Engineer: An aspartate on a loop of our target sits right against the antibody's CDR-H2. The target is a bacterial T6SS immunity protein Tdi1 C-terminal domain-containing protein, with this sequence: MTVEGFQLIGQRPMVEAMPAWAPRFPQFDLVFGYSDLGHTFLVNSQSGECAVLHPYRAAAKGYGAFADPAEFADRVLREQGFADHVLRTEHVARIRDLLGPLAPEQVYIATPYPFLGGSEAPDTYDTGELWTFLELVAQAQQLR

The starting antibody Fv is: VH: QVQLQESGPGLVKPSETLSLTCTVSGFLVSRGHWHWVRQAPGKGLEWLGVILNSESTKYNTPFTSRLTISVDTSKNQFSLKLSSVTAADTAVYYCARLNQSGKSHWGQGTLVTVSS VL: EIVLTQSPDFQSVTPKEKVTITCRASQSVFMFLHWYQQKPDQSPKLLIKHASTLESGIPSRFSGSGSGTDFTLTINSLEAEDAATYYCQQSVVWPWTFGQGTKLEIK

Here is the predicted structure of the unmutated complex.
């Protein structure tokens, strides 16, 4: 467990881990991490180009190419602006005070999703399995 | 293994307050979404409301003025109070742990009869 | 509020037959539609979550399909113990709602 608000994992093909999203972002083929709020970290295995998937916005923001996941974490994930505005570490800390720490591959999920009228108040979150969450939120976004 | 058990009086007089308690074991009541659902005899399931992580509540529209759901973290319990009851509130009342990710744990249900 | 309308309200069926129950939502519930079974004097029991995912311990003769507004629960080769009332339920927005129920009886 990290208090940084993210976890790096062994790289997995997007088509296996997050099949509803893989065709939407074909410039990326592997997922190598996730945030406590369900963002995922994507890479193009040939160019090294990385992006962050924002599940509630159905968008991926690119960050250029990196040598490996550790460089991406140091240059992007640990950068103060990213931690404050994407990982939202103070917001997550309040959620964690209410729900307790996450188990591996669990994330905090806004209930209901923000684009369905959810407020994102810390007490409205629940926990759920990351890969299931990604498929359900894609369906709610009508990505298929 | 989350287990839920309802308790409270089985008979309540009209105009009084129906009060039930759900005792939770195997999970902290402060960390879940806790629901009340009822079923009038011979009728379908009716969702009453939820308390989210011991903080905010959501109530079904017909019950917003009469229903209160609360938590007692020291006893690991959550409770239902329904004021100004009538015979229409006679039902089996269920407490449950439900969420959008697929949790589904129910108490056994308790019949509450509203009668003079 | 999202209204869930089931069809039929009641069905009398012979063992080994295929049974189909439908649930129509008044607006999209995406995949946040669940199916419960309730036998007399028992609590509701989750059968299918997220439209098509079978809950652990539920026999494979049960299946679910659909998304958006139209959903189907199917029981292949009905068994006597499947005599029960079946409810669909949505979890997409508050208030959560149930369908009116479909009662199955065995002839």
């Amino acid at each position: 467990m990290t208090v940084e608000g993210f976890q790096l994992i062994g790289q997995r093909p997007m088509v296996e881990a997050m099949p509803a999203w893989a065709p939407r972002f074909p410039q990326f083929d592997l997922v190598f991490g996730y945030s406590d709020l369900g963002h995922t970290f994507l890479v193009n295995s040939q160019s090294g180009e990385c992006a962050v998937l924002h599940p509630y916005r159905a968008a991926a923001k690119g960050y250029g190419a990196f040598a490996d996941p550790a460089e991406f974490a140091d240059r992007v994930l640990r950068e103060q602006g990213f931690a404050d505005h994407v990982l939202r570490t103070e917001h997550v800390a309040r959620i964690r005070d209410l729900l307790g720490p996450l188990a591996p591959e669990q994330v905090y999920i806004a209930t209901p999703y923000p684009f369905l009228g959810g407020s994102e108040a810390p007490d409205t979150y629940d926990t759920g399995e990351l890969w299931t969450f990604l498929e359900l939120v894609a369906q709610a976004q009508q990505l298929r | 293994q989350v287990q839920l058990q309802e308790s409270g009086p089985g008979l309540v007089k009209p105009s009084e307050t129906l009060s039930l308690t759900c005792t939770v074991s195997g999970f902290l009541v402060s960390r879940g979404h806790w629901h009340w659902v009822r079923q009038a005899p011979g009728k379908g399931l009716e969702w009453l409301g939820v308390i989210l992580n011991s903080e905010s509540t959501k109530y079904n529209t017909p019950f917003t003025s009469r229903l209160t759901i609360s938590v007692d973290t020291s006893k690991n319990q959550f409770s239902l109070k329904l004021s100004s009851v009538t015979a229409a509130d006679t039902a089996v009342y269920y407490c449950a742990r439900l969420n959008q990710s697929g949790k589904s744990h129910w108490g056994q249900g308790t019949l509450v009869t509203v009668s003079s | 509020e999202i209204v869930l309308t089931q069809s039929p309200d009641f069905q009398s069926v012979t063992p080994k037959e295929k049974v189909t129950i439908t649930c129509r939502a008044s607006q999209s519930v995406f995949m946040f539609l669940h199916w419960y079974q309730q036998k007399p004097d028992q609590s509701p029991k989750l059968l299918i979550k997220h439209a098509s995912t079978l809950e652990s311990g539920i026999p494979s003769r049960f299946s679910g399909s659909g998304s958006g507004t139209d959903f189907t629960l199917t029981i292949n080769s009905l068994e006597a113990e499947d005599a029960a009332t079946y409810y669909c339920q949505q979890s997409v927005v508050w208030p959560w709602t149930f369908g009116q129920g479909t009662k199955l009886e065995i002839k």

Analyst: Every structure and binding effect we discuss is computed, not measured in a laboratory. Numbering runs sequentially along each chain. I call antibody residues heavy or light, and all others belong to the target.

Engineer: Round one is light Phe32Tyr. Does it bind more poorly than the start, our first reference, as my colleague thinks?

Analyst: Yes, it is predicted to bind far more poorly. In CDR-L1, the phenylalanine rests against target Tyr113 and Leu136. The tyrosine variant has no reliable pose, so I can only infer that the added hydroxyl is too bulky or too polar for this patch.

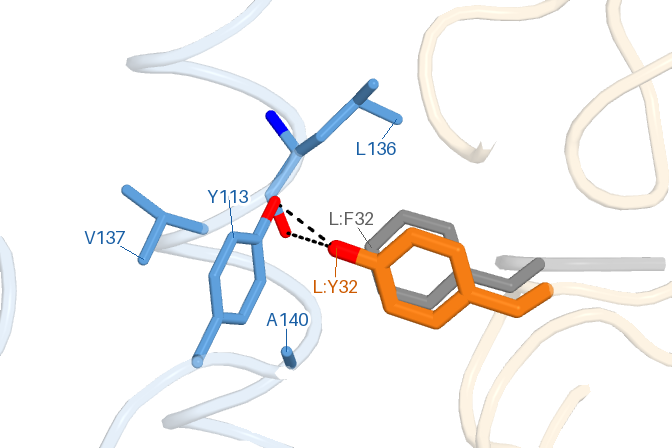
Light Phe32Tyr, with the old side chain in gray, the new one in orange, and target Tyr113, Leu136, Val137 and Ala140 in blue. Here and below, any dashes link polar atoms that lie close in one sampled model; the discussion ignores those that don't recur across predictions.

Engineer: Estimate whether light Phe32Trp improves, impairs or maintains binding.

Analyst: It likely impairs binding severely. Again, no dependable pose replaces the packing on Tyr113 and Leu136. Tyrosine and tryptophan are both larger than phenylalanine, which suggests that room is limited here.

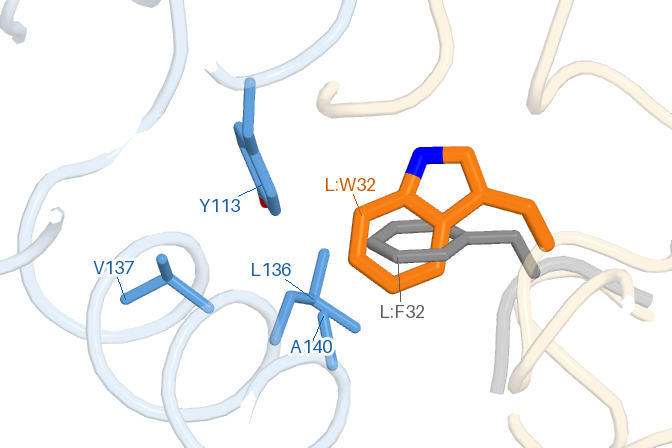
Light Phe32Trp beside target Tyr113, Leu136, Val137 and Ala140.

Engineer: Should heavy Arg31Tyr with heavy Glu55Asp be considered a gain-of-binding variant?

Analyst: No, the prediction is a large loss. Heavy Arg31 in CDR-H1 lies against target Leu99 and Gly100, while heavy Glu55 in CDR-H2 touches Leu98 and the similarly charged Asp123. Aspartate keeps that negative charge, and tyrosine replaces a flexible cation with a ring. The variant cannot be placed with confidence, and I cannot separate the two effects.

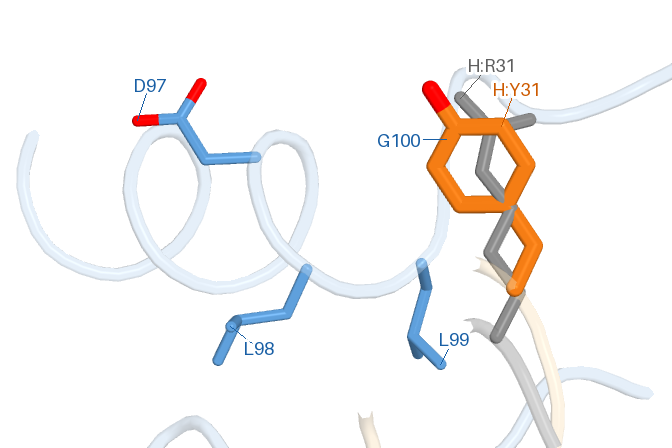
Heavy Arg31Tyr beside target Asp97, Leu98, Leu99 and Gly100.

Engineer: Round four is heavy Ser101Met. Is my colleague right to expect poorer binding?

Analyst: No, it is predicted to bind more strongly, and it becomes the reference. The CDR-H3 serine only grazes target Ile109, Thr127 and Gly128. Methionine settles against Ile109, Gly128, Thr132, Phe133 and Leu136, so its long, flexible side chain probably fills a hydrophobic hollow that serine leaves empty. The close approach of like charges between heavy Glu55 and target Asp123 also disappears.

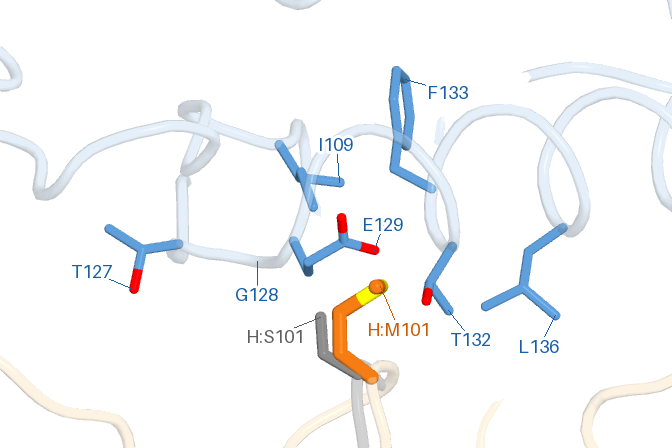
Heavy Ser101Met among target Ile109, Gly128, Thr132, Phe133 and Leu136.

Engineer: What is your estimate for heavy Arg31Phe with heavy Met101Phe?

Analyst: They likely impair binding greatly. The pair replaces both the arginine beside Leu99 and Gly100 and the methionine in the hollow, and no trustworthy pose results. A rigid ring may not fit where methionine can bend, but losing the arginine could equally be responsible.

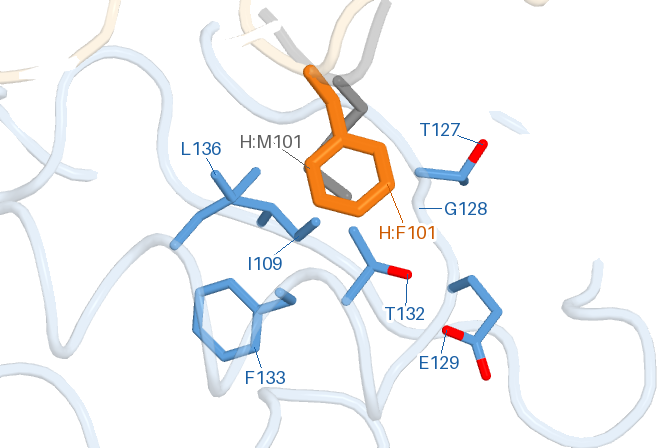
Heavy Met101Phe among target Ile109, Gly128, Thr132, Phe133 and Leu136.

Engineer: Does light Met31Leu with light Phe32Leu count as a gain?

Analyst: Yes, predicted binding improves, and both join the reference. Light Leu31 keeps methionine's contact with target Gln139 and adds Leu136. Light Leu32 keeps Tyr113 but gives up Leu136, so the neighbors now share the surface the ring covered.

Elsewhere, heavy His33 gains a hydrogen bond to the Asp123 backbone and shifts its packing from Asp126 to Thr124. Heavy Leu52 reaches Asp123, and heavy Asn53 leaves Leu99. Compact leucines may let the whole antibody seat better, though neither earns the credit alone.

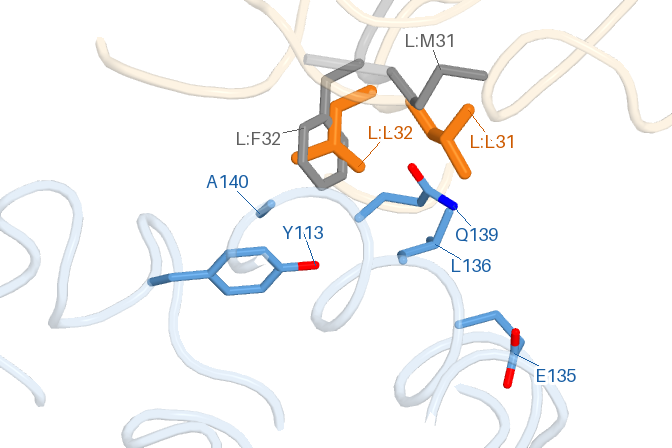
Light Met31Leu and light Phe32Leu beside target Tyr113, Leu136 and Gln139.

Engineer: Round seven pairs heavy Ser56Arg with light Leu31Ile. My colleague expects weaker binding than the reference. Your opinion?

Analyst: The prediction agrees, by a wide margin. Heavy Ser56 hydrogen-bonds to target Asp123, and arginine makes a salt bridge there instead. Light Ile31 still touches Leu136 and Gln139. Those contacts do not explain the drop, but the surroundings may: heavy Leu52 loses Thr124, heavy Asn53 loses Asp123, and light Phe30 loses Gln139, although light Ser67 picks up Leu143.

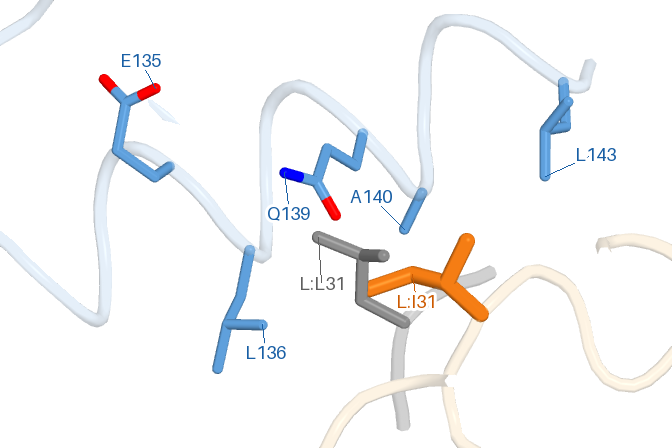
Light Leu31Ile beside target Glu135, Leu136, Gln139 and Leu143.

Engineer: Would heavy Asn53Arg with heavy Asn99Asp improve, impair or maintain binding?

Analyst: They are expected to impair it sharply. Heavy Asn53 lies against target Leu98 and Asp123. Arginine instead reaches Leu99, hydrogen-bonds to the Tyr125 backbone and forms a salt bridge with Asp126. In CDR-H3, however, heavy Asn99 gives up its hydrogen bond to Asp126 and becomes a negative charge beside it. Repulsion is a plausible cost, as are the contacts that heavy His33 and heavy Leu52 lose around Asp123 and Thr124.

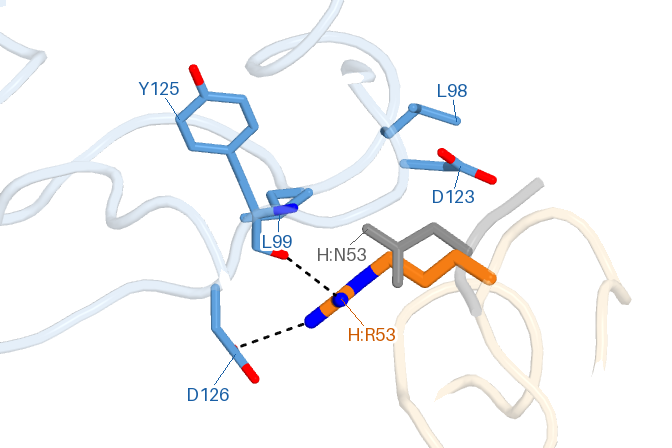
Heavy Asn53Arg beside target Leu98, Leu99, Asp123, Tyr125 and Asp126.

Engineer: Is heavy Arg31Val with heavy Leu52Lys a gain-of-binding variant?

Analyst: No, computed binding falls steeply. In the reference, heavy Arg31 leans on target Leu99, and heavy Leu52 on Asp123 and Thr124. Valine may be too short, or lysine may pack less well than leucine, but without a credible pose these remain guesses.

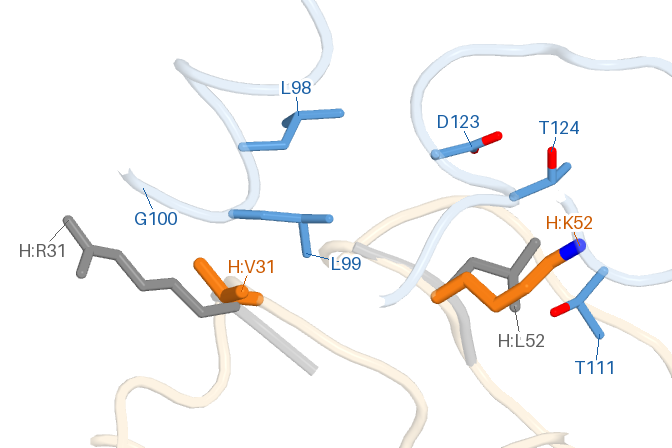
Heavy Leu52Lys and heavy Arg31Val, laid onto the earlier design's pose, near target Leu99, Gly100, Asp123 and Thr124.

Engineer: Round ten is light Ser28Arg. Does it bind more poorly, as my colleague suspects?

Analyst: No, predicted binding is comparable, so the reference keeps serine. That CDR-L1 serine just brushes target Leu143, whereas arginine lies along Gln142 and hydrogen-bonds to it. At the rim of an interface, such a bond may do little more than replace one with water.

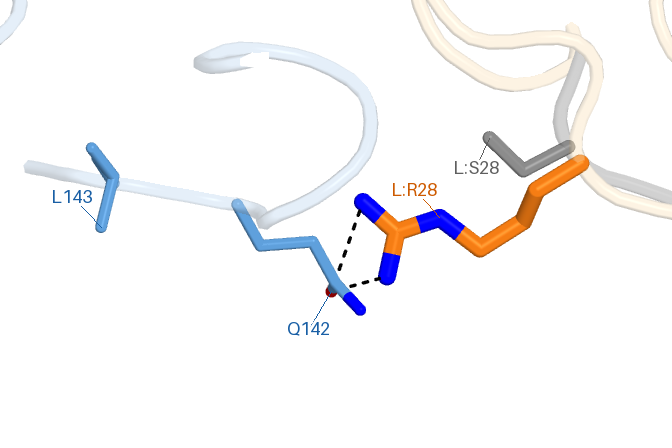
Light Ser28Arg beside target Gln142 and Leu143.

Engineer: Estimate the effect of light Phe30Tyr.

Analyst: It likely maintains binding, and it is not carried forward. Either ring covers target Leu116, Gln139 and Ala140, though tyrosine drops the contact with Leu143. This spot seems to accommodate a hydroxyl, unlike light position 32.

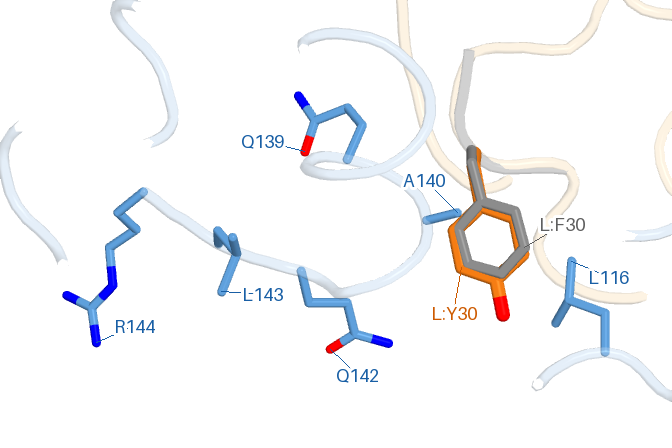
Light Phe30Tyr beside target Leu116, Gln139, Ala140 and Leu143.

Engineer: Should heavy Met101Ile be considered a gain?

Analyst: No, it is predicted to lose binding. Isoleucine retains target Gly128 and Leu136 but no longer meets Ile109, Thr132 or Phe133. Being hydrophobic is apparently not enough, since a shorter side chain that branches near the backbone lacks methionine's reach.

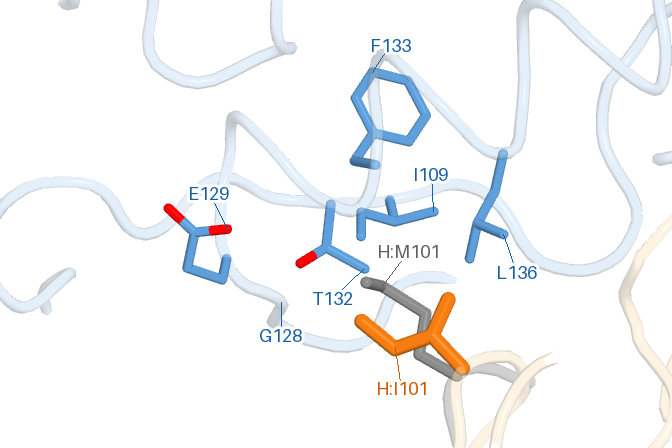
Heavy Met101Ile among target Ile109, Gly128, Thr132, Phe133 and Leu136.

Engineer: Round thirteen is heavy Leu52Pro with heavy Met101Ser. Do you share my colleague's view that it binds less well?

Analyst: Yes, modelled binding is much weaker. Proline hardly reaches target Asp123, where leucine rests on both Asp123 and Thr124. Serine vacates the hollow and only skims Thr127 and Gly128. Heavy His33 regains Asp126 but loses its bond to the Asp123 backbone, heavy Arg97 loses a salt bridge to Asp126, and light Leu32 leaves Tyr113. Round four suggests that serine explains part of the loss, while proline's share is unknown.

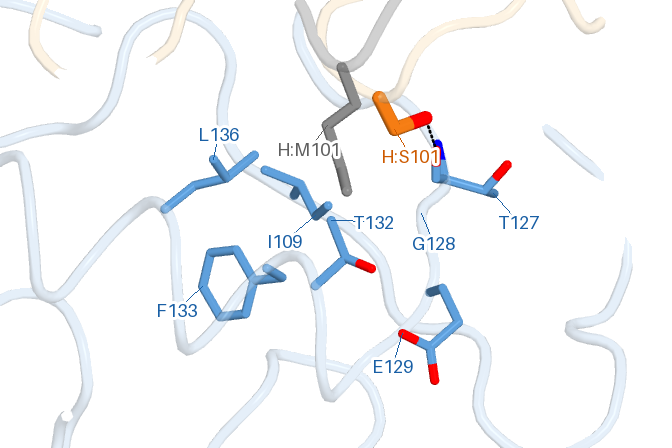
Heavy Met101Ser among target Ile109, Thr127, Gly128, Phe133 and Leu136.

Engineer: Do heavy His33Phe and heavy Glu55Arg together improve, impair or maintain binding?

Analyst: They likely improve it greatly, and this variant becomes the reference. Heavy His33 in CDR-H1 hydrogen-bonds to the backbone of target Asp123 and Tyr125 and touches Thr124. Phenylalanine gives up those bonds and spreads across Thr111, Thr124, Tyr125 and Asp126. Heavy Glu55 has no lasting contact by now, whereas arginine lies against Leu98 and Asp123.

Heavy Arg31 also gains a hydrogen bond to the Leu99 backbone, and heavy Asn53 returns to Leu99. In exchange, heavy Leu52 leaves Asp123, heavy Gln100 leaves Thr111, and heavy Arg97 loses its salt bridge to Asp126. Broader ring packing and a positive charge near an acidic loop could both help, but neither substitution is tested alone.

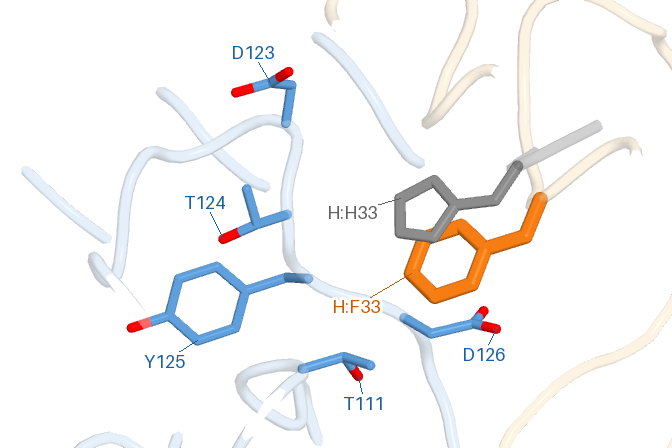
Heavy His33Phe beside target Thr111, Asp123, Thr124, Tyr125 and Asp126.

Engineer: Which design is best overall?

Analyst: That latest reference, which carries heavy His33Phe, Glu55Arg and Ser101Met with light Met31Leu and Phe32Leu. It is predicted to bind far better than the start, with a confidently modelled interface. Its sequence is: VH: QVQLQESGPGLVKPSETLSLTCTVSGFLVSRGFWHWVRQAPGKGLEWLGVILNSRSTKYNTPFTSRLTISVDTSKNQFSLKLSSVTAADTAVYYCARLNQMGKSHWGQGTLVTVSS VL: EIVLTQSPDFQSVTPKEKVTITCRASQSVFLLLHWYQQKPDQSPKLLIKHASTLESGIPSRFSGSGSGTDFTLTINSLEAEDAATYYCQQSVVWPWTFGQGTKLEIK

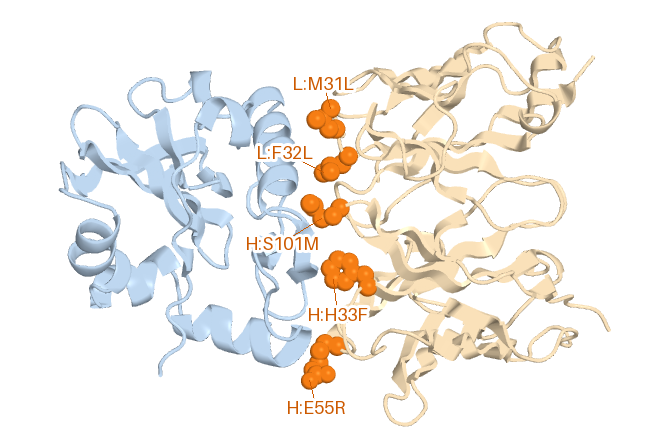
The final complex, with the target in pale blue, the antibody in pale orange, and side chains that differ from the start as orange spheres.

Engineer: So what does this target want from a binder?

Analyst: The predictions favor a long, flexible hydrophobic side chain at heavy 101, reaching target Ile109, Phe133 and Leu136. Methionine beats both serine and isoleucine there as a single substitution. They also favor two pairs: leucines at light 31 and 32 around target Leu136, and heavy Phe33 with heavy Arg55 along the stretch from Asp123 to Asp126. Light 30 accepts phenylalanine or tyrosine, and an extra rim bond from light 28 adds no clear benefit.

The favored design keeps heavy Arg31 on target Leu99, heavy Leu52 on Thr124, and small, neutral hydrogen-bonding residues at heavy 53, 56 and 99. That evidence is softer, because each is replaced only alongside another substitution. The predictions argue against larger rings at light 32, shorter side chains at heavy 101 and, tentatively, negative charge beside the target's aspartates. They also caution against trusting a new salt bridge to those aspartates when neighboring contacts are lost.